# A nanobody against a bacterial response regulator

Our target was a response regulator from a bacterial two-component system, possibly just one domain of the full protein.

Here is the target's sequence: MKKILIVEDQEEIRELIRVTLEFDDYDIQEAPNGDEGLRKAASFRPDLILLDVMMPGGLNGLQVCQRIKSDAALKRTKVILLTARGQEADRQAGLQAGADEYLIKPFSPLELMKVIGKVIR

And here is the 125-residue nanobody we started from: EVQLVESGGGLVEAGGSLRLSCVASGLTSGILAMAWFRQVPGQEREFVSHINWSVGRTYYADSVKGRFTISRDNAKNAMYLQMNELKPDDTAVYYCAASLVITSDLDRPDRYAFWGQGTQVTVSS

Predicted complex (target, then binder):
């Protein structure tokens, strides 16, 4: 059973992602911000993190991605960044931080499942 | 293709109540959220309320909080809007809409792919 961590500050998006993923056999955890995301990444050891770039208040998604990819215990963890339209600079920064793929909001359940299949199957 | 049919509109005195229904048919398995919008002639569609289709979490425009209640019945593929304490400013055509995308801005009409024909609500003073 693949382990997926959803790191997203907007509760509505987090809920829609979870509902989409519950059609498959995933072990799912959620975090509402970057700091909790890092803490849960360390304890849960996910196969995949779905990680929003724009999270206010603390660590943003690029910073979280860089820390995950720099952690030897998590080096095999895949990261998909969730970005807003028109943020090409975030794409380049995500590649520099080591993200495996990214997905532009808004997206469909099919688009989400296709990107997940690229990185953990 | 999703088809949406509203019902329950009508004429009501200020302070009164109405209950709107929206029945979804067709390829409904992809619906992630449903919403009510309303429109006064010459104005853009205004967000009223939306509901997460699977979990049932609800969201309201400030102008209707405490007076309107959105609900759904997944077995009937139906969504409802209970409108209490109606005011003349609530007079509009009410539309139901369905969204098939993951997004946080479900108060925007362009997030909804499917729309009903609308039902008129008229509140007299």
């Amino acid at each position: 059973m693949k382990k997926i961590l959803i790191v997203e500050d907007q509760e509505e998006i987090r809920e829609l992602i979870r509902v989409t993923l519950e059609f498959d056999d995933y072990d799912i955890q959620e975090a509402p911000n970057g700091d909790e995301g890092l803490r849960k990444a360390a304890s849960f050891r996910p196969d995949l993190i779905l990680l929003d770039v724009m999270m206010p208040g603390g660590l943003n998604g690029l910073q979280v991605c860089q820390r995950i990819k720099s952690d030897a215990a998590l080096k095999r963890t895949k990261v998909i960044l969730l970005t807003a339209r028109g943020q090409e600079a975030d794409r380049q920064a995500g590649l520099q931080a080591g993200a495996d793929e990214y997905l532009i909001k808004p997206f469909s359940p099919l688009e989400l499942m296709k990107v997940i299949g690229k990185v953990i199957r | 293709e999703v088809q949406l049919v509203e019902s329950g509109g009508g004429l009501v005195e200020a302070g009164g109540s109405l209950r709107l229904s929206c029945v979804a048919s067709g390829l409904t398995s992809g619906i992630l959220a449903m919403a009510w919008f309303r429109q006064v002639p010459g104005q853009e569609r205004e967000f009223v309320s939306h509901i997460n289709w699977s979990v049932g979490r609800t969201y309201y425009a400030d102008s209707v909080k405490g007076r309107f209640t959105i609900s759904r019945d997944n077995a009937k593929n139906a969504m409802y809007l209970q409108m209490n304490e109606l005011k003349p400013d609530d007079t509009a055509v009410y539309y139901c809409a369905a969204s098939l995308v993951i997004t946080s801005d479900l108060d925007r009409p362009d997030r909804y792919a499917f729309w009903g024909q609308g039902t008129q609500v008229t509140v007299s003073s």

We number residues sequentially along each chain, without an antibody scheme. The site lay along a target helix bearing E11, E12, I13, E15, L16, I17, V19 and T20, with Q10 in the loop before it. Alongside ran the target's loop residues P106, F107 and S108, followed by P109 and L112 in another helix.

Every structure and binding effect here was computed, and none was measured. At each step, a script mutated the best design so far, which we'll call the reference. The first reference, our starting nanobody, could not be placed on the target with confidence.

## CDR2 and the target helix

We began with N52K in CDR2 and R111Y in CDR3. Scored against the reference, this variant was predicted to bind worse. Neither it nor the starting design had a reliable pose, so there were no contacts to explain the difference, and we could not separate the two mutations. Both were dropped.

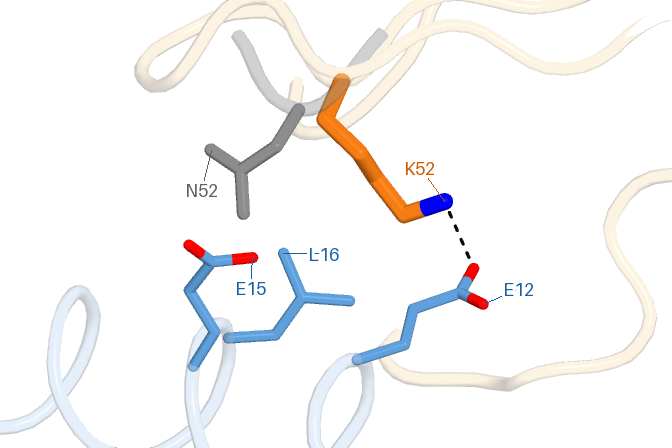
The binder's N52K, with the old side chain in gray, the new one in orange, and target E12, E15 and L16 in blue. Throughout, dashed lines are the polar contacts of just the one model drawn; a bond that most other predictions lack is treated as absent in the text.

Applied to the same reference, N52L favored binding in the prediction. The nanobody now took up a definite position, with its L52 resting against target E12 and L16. Leucine is about the size of asparagine but nonpolar, so it plausibly suited a surface made of another leucine and the carbon stem of a glutamate. This design became the reference.

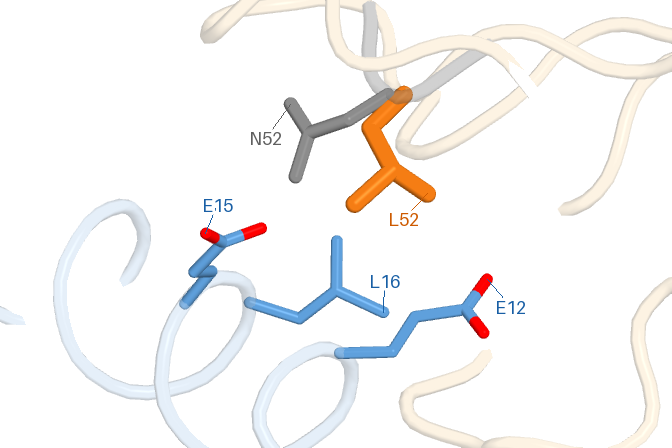
The binder's N52L beside target E12, E15 and L16.

Next came V55T in CDR2 with L106F in CDR3, and modelled binding was far stronger than that of the reference. Binder V55 had only grazed target E15 and V19, whereas threonine, similar in shape but carrying a hydroxyl, lay against E15 and hydrogen-bonded to it. Binder L106 had hardly reached target E12, whereas the larger phenylalanine covered both E12 and L16.

Elsewhere, binder I102 gained contact with target P109, and binder S104 with target Q10, suggesting a better seated CDR3. The mutations arrived together, so neither could claim the gain alone. We carried both forward.

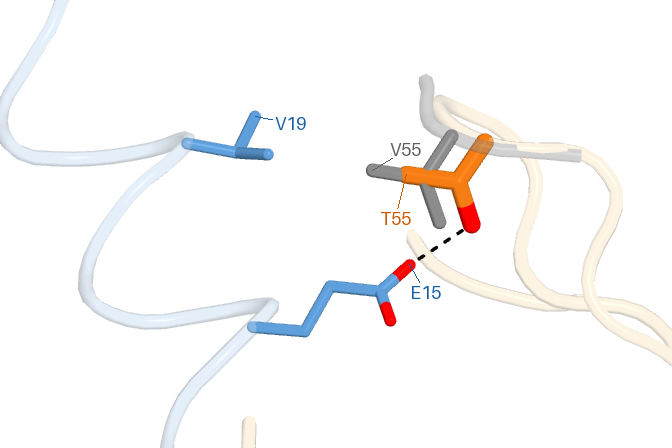
The binder's V55T beside target E15 and V19.

## CDR3 and the flanks of CDR2

The following step paired Y59I with S104R. Its predicted binding was judged far worse than the reference's. Binder Y59 had leaned on target E12, and binder S104 had nestled against target Q10 and I13, but the variant had no dependable pose. A long arginine may not have fitted where serine sat, though losing the tyrosine ring could also have mattered. We kept neither mutation.

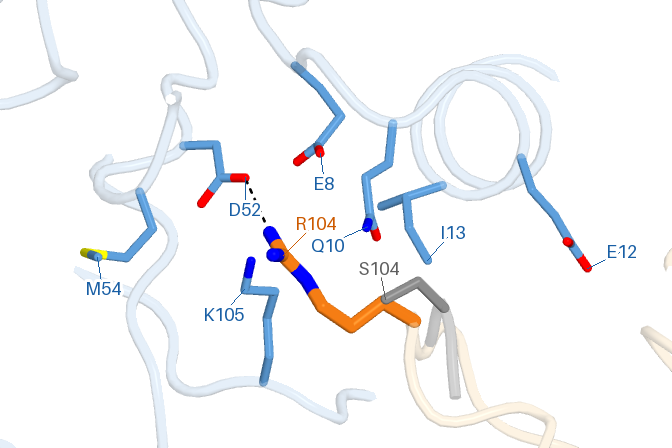
The binder's S104R among target residues including Q10, E12, I13 and K105.

Introduced together, H50N and I102F strongly disfavored computed binding. In the reference, binder H50 hydrogen-bonded to target E12. Binder I102 sat among target I13, L16, F107 and P109, and its backbone hydrogen-bonded to that of F107. With the mutations, the nanobody's placement became uncertain. Phenylalanine may have crowded that hydrophobic patch, or the shorter asparagine may have failed to reach E12. The reference stayed as it was.

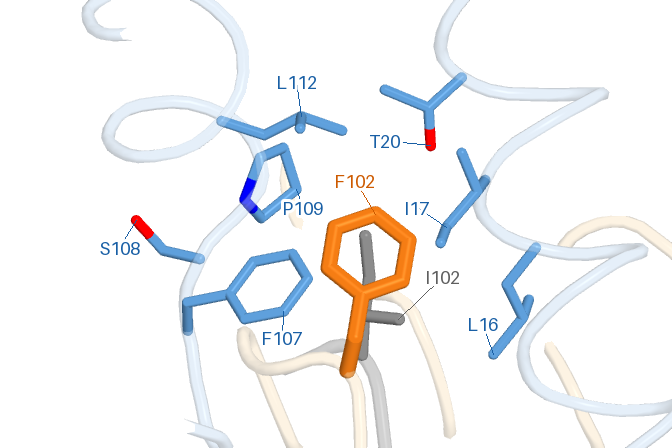
The binder's I102F among target residues including L16, I17, F107 and P109.

We then assessed Y59I with R111L, and predicted binding was far weaker than that of the reference. Binder I59 only brushed target E12, where tyrosine had made solid contact, while binder L111 lay against target P106 as arginine had. Binder R57 gained contact with target E12, but binder F106 lost it, and binder I102 came away from target P109.

Y59I had now appeared in two large setbacks, which cast suspicion on it, although it was never tested alone. This pair was discarded too.

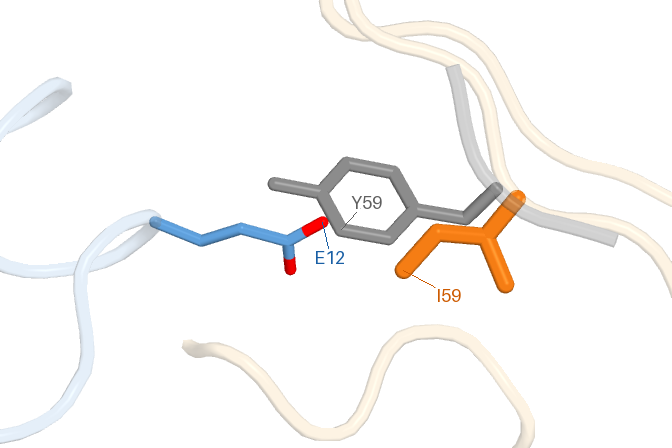
The binder's Y59I beside target E12.

The single mutation I102R was scored next, and its modelled binding was judged far worse. Isoleucine had filled the space among target I13, L16, F107 and P109, and with arginine no trustworthy pose remained. This time one mutation was responsible. The likely reason is that burying a long, charged side chain among nonpolar ones strips away its water and offers nothing in return. We kept isoleucine.

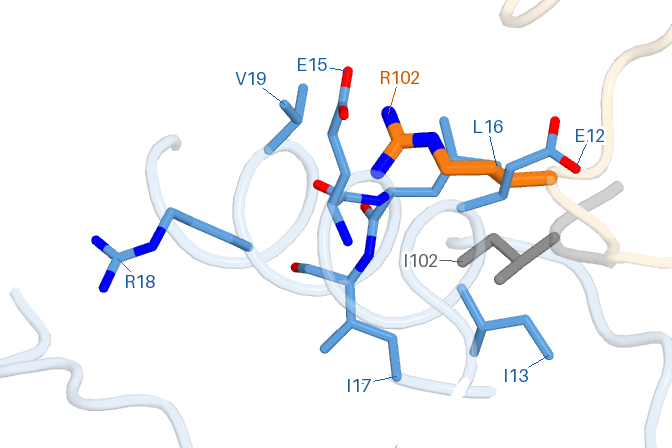
The binder's I102R, laid onto the earlier design's pose, with target residues including I13, L16 and I17.

## Around target E12 and E15

Applied to the reference, L52I disfavored predicted binding. By this point binder L52 rested on target E12 and E15, whereas isoleucine made only glancing contact with target E12 and L16. These side chains have the same atoms, but isoleucine branches closer to the backbone. Shape therefore seemed to matter here as well as hydrophobicity, and leucine stayed.

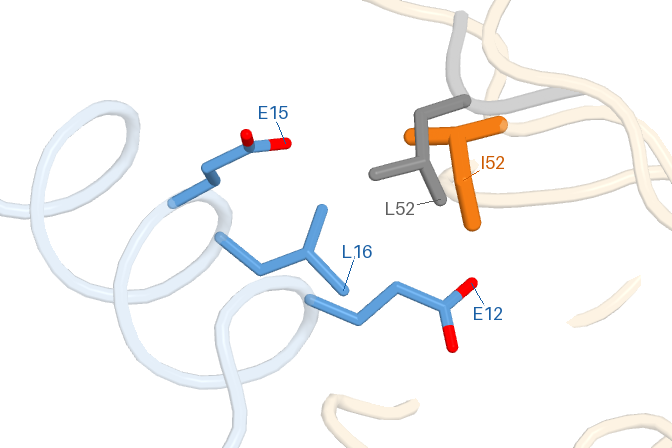
The binder's L52I beside target E12, E15 and L16.

With T55S, computed binding was stronger than that of the reference. Binder T55 had both pressed against target E15 and hydrogen-bonded to it. Serine gave up the packing, kept the side-chain hydrogen bond and added bonding through its backbone, while neighboring binder S54 also bonded to E15. Removing threonine's methyl group perhaps let the loop close more neatly around the carboxylate. This became our new reference.

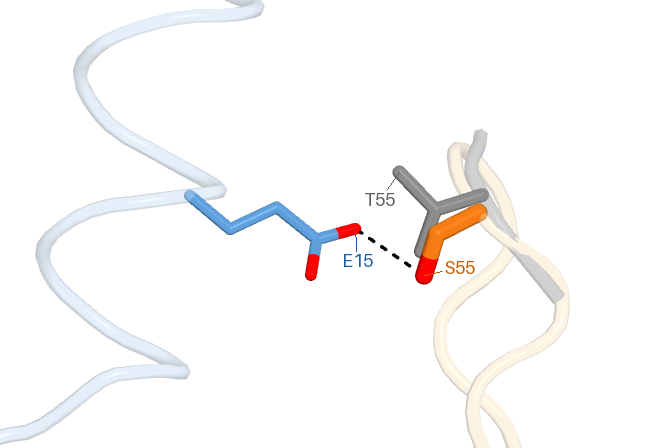
The binder's T55S beside target E15.

We scored S55T with S104G against that reference, and predicted binding came out worse. Threonine restored the earlier arrangement at target E15, without the hydrogen bonds from its own backbone or from binder S54. Meanwhile, binder S104 had hydrogen-bonded to target Q10 and fitted against Q10 and I13, and glycine merely skimmed those residues and E12. Either loss could have contributed, and both serines were retained.

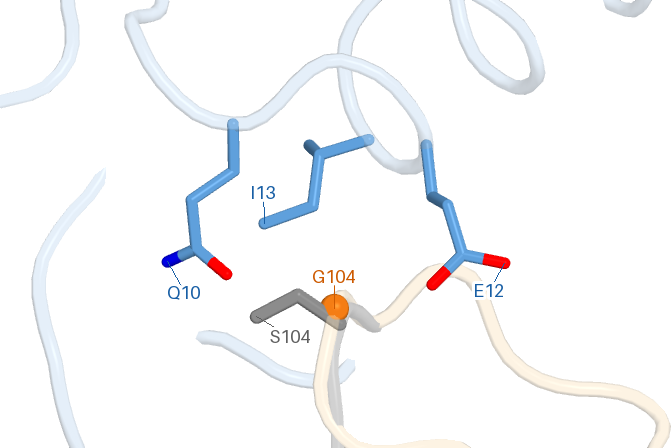
The binder's S104G, made together with S55T, beside target Q10, E12 and I13.

In the binder's CDR3, F106P disfavored modelled binding. The phenylalanine ring had spanned target E12 and L16, while proline scarcely met E12. Binder S104 gained a hydrogen bond to target K105 but lost its packing against target Q10. Binder Y59 and I102 also lost their hold on target E12 and P109, respectively. Proline is smaller and restricts the backbone, so it may have both left a gap and reshaped the loop. We kept phenylalanine.

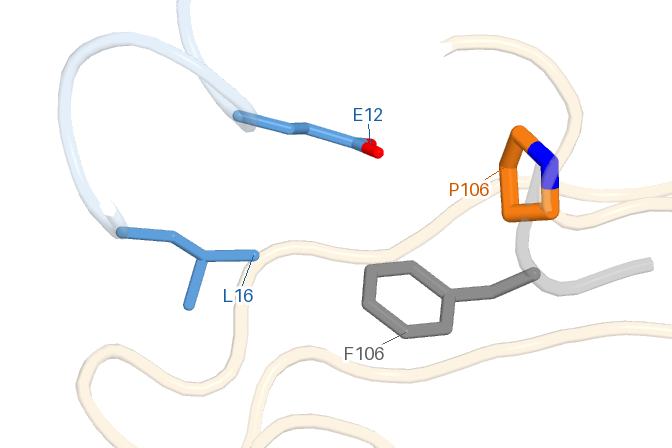
The binder's F106P beside target E12 and L16.

For S54A, predicted binding was on par with that of the reference. Alanine preserved the serine's contact with target V19 but could not replace its hydrogen bond to target E15, and the backbone bond from binder S55 to E15 disappeared as well. The contacts did not explain why this cost so little, though water can often stand in for exposed hydrogen bonds. With no gain, the reference was unchanged.

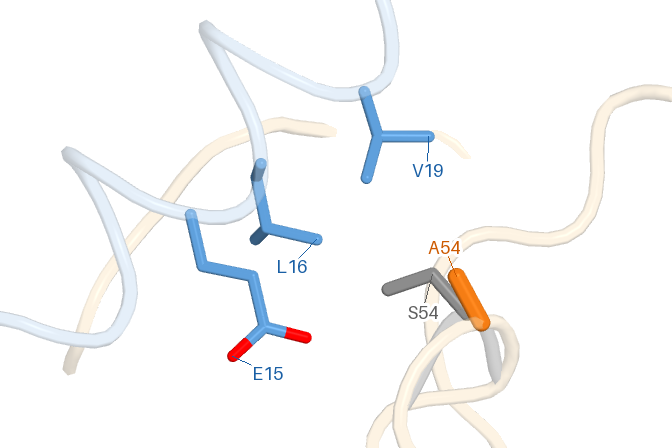
The binder's S54A beside target E15, L16 and V19.

Then L52N was compared with the reference, and its computed binding was judged far worse. Binder L52 had been lying against target E12, and restoring the original asparagine left the nanobody without a convincing pose, even with its S55 and F106 in place. The later gains apparently still depended on a nonpolar side chain here. Leucine remained.

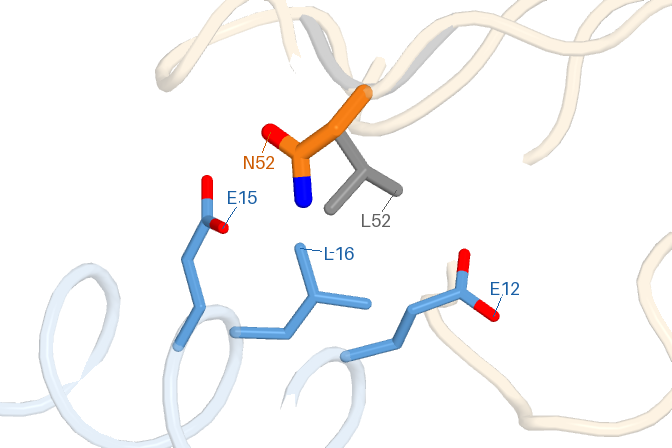
The binder's L52N, laid onto the earlier design's pose, with target E12, E15 and L16.

## Polar and charged positions in CDR2 and CDR3

Applied together, S54A and S104G disfavored binding in the prediction. Binder A54 again kept contact with target V19, while the bonds to target E15 from binder position 54 and the S55 backbone were lost. Binder G104 again gave up the hydrogen bond to target Q10 and the close fit against Q10 and I13. Since S54A alone had been about neutral, S104G was the likelier cause. Neither was carried forward.

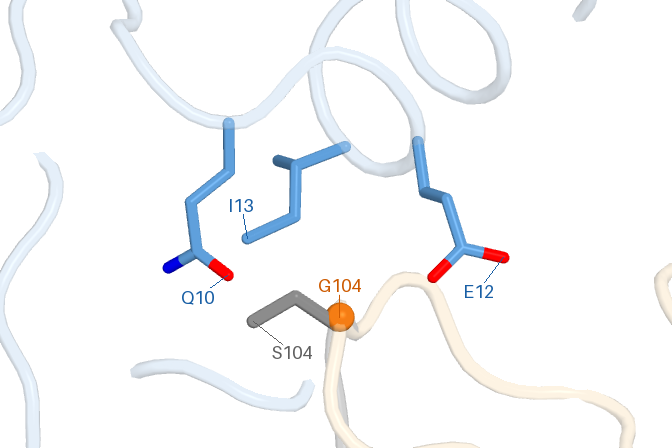
The binder's S104G, made together with S54A, beside target Q10, E12 and I13.

When we assessed R57Y, modelled binding was far weaker than that of the reference. Binder R57 had formed salt bridges with target E11 and E15, whereas tyrosine simply lay against target E12. Binder S54 and S55 also lost their hydrogen bonds to E15, although S55 now pressed against it. The positive charge probably both complemented this acidic helix and held E15 where the serines could reach it. Arginine stayed.

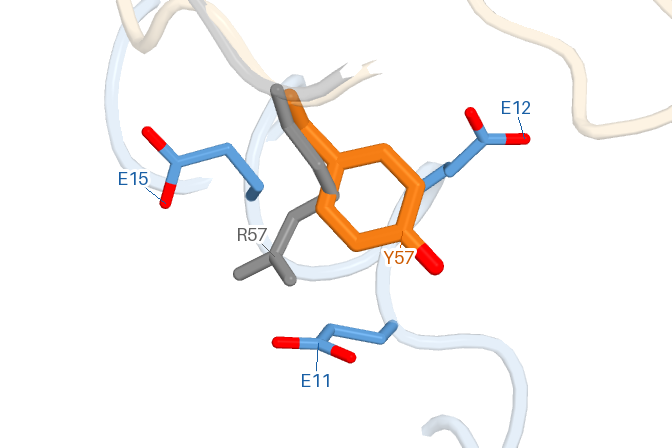
The binder's R57Y beside target E11, E12 and E15.

The D110E variant was scored against the reference, and its predicted binding was judged equivalent. Neither aspartate nor glutamate at this CDR3 position made lasting contact with the target, so lengthening the side chain while keeping its charge presumably changed little. We left the reference as it was.

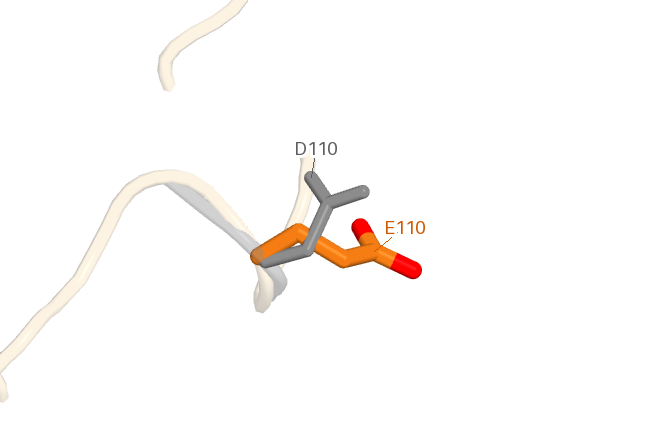
The binder's D110E, with no target residue close enough to be drawn.

## The interface as a whole

The best design overall was the one reached with T55S. It differed from the start by N52L, V55S and L106F, had a confidently modelled interface, and was predicted to bind far better than the starting nanobody.

Here is its sequence: EVQLVESGGGLVEAGGSLRLSCVASGLTSGILAMAWFRQVPGQEREFVSHILWSSGRTYYADSVKGRFTISRDNAKNAMYLQMNELKPDDTAVYYCAASLVITSDFDRPDRYAFWGQGTQVTVSS

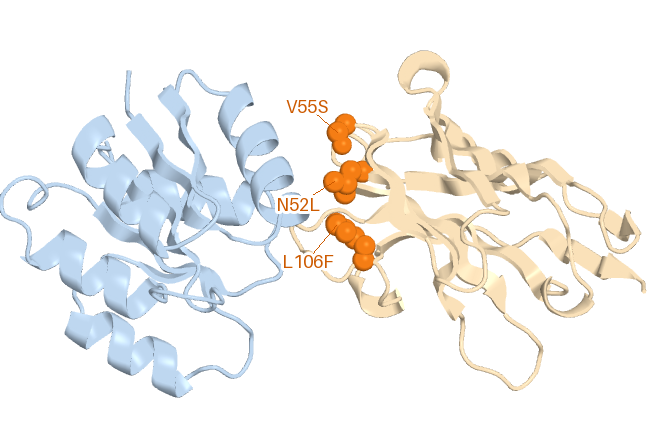
The whole final complex, with the target in pale blue, the binder in pale orange, and the side chains that differ from the start as orange spheres.

So what did this target want? On its nonpolar surfaces, the predictions favored hydrophobic side chains of the appropriate shape. Binder I102 sat among target I13, L16, I17, F107 and P109 and paired with the backbone of F107. Binder L52 rested on target E12, and the ring of binder F106 covered target E12 and L16. Around them, binder L32 met target P109, binder V101 met target P106 and F107, and binder R111 met target P106, though no step isolated their contributions.

Opposite the acidic helix, the predictions favored positive charge and small hydrogen-bond donors: binder R57 for target E11 and E15, and binder S55 for E15. Serine also appeared to suit binder position 104, next to target Q10. Binder H50 and Y59 both engaged target E12 and seemed worth keeping, although they were only changed alongside other mutations. Binder position 54 tolerated alanine, and position 110 tolerated glutamate.

Above all, the predictions argued against giving the binder arginine at 102, asparagine at 52, or tyrosine in place of the charge at 57. They also disfavored isoleucine at 52, proline at 106 and probably glycine at 104. What they favored was a binder that fitted closely around target I13 and L16 while offering the neighboring glutamates a positive charge and hydrogen bonds.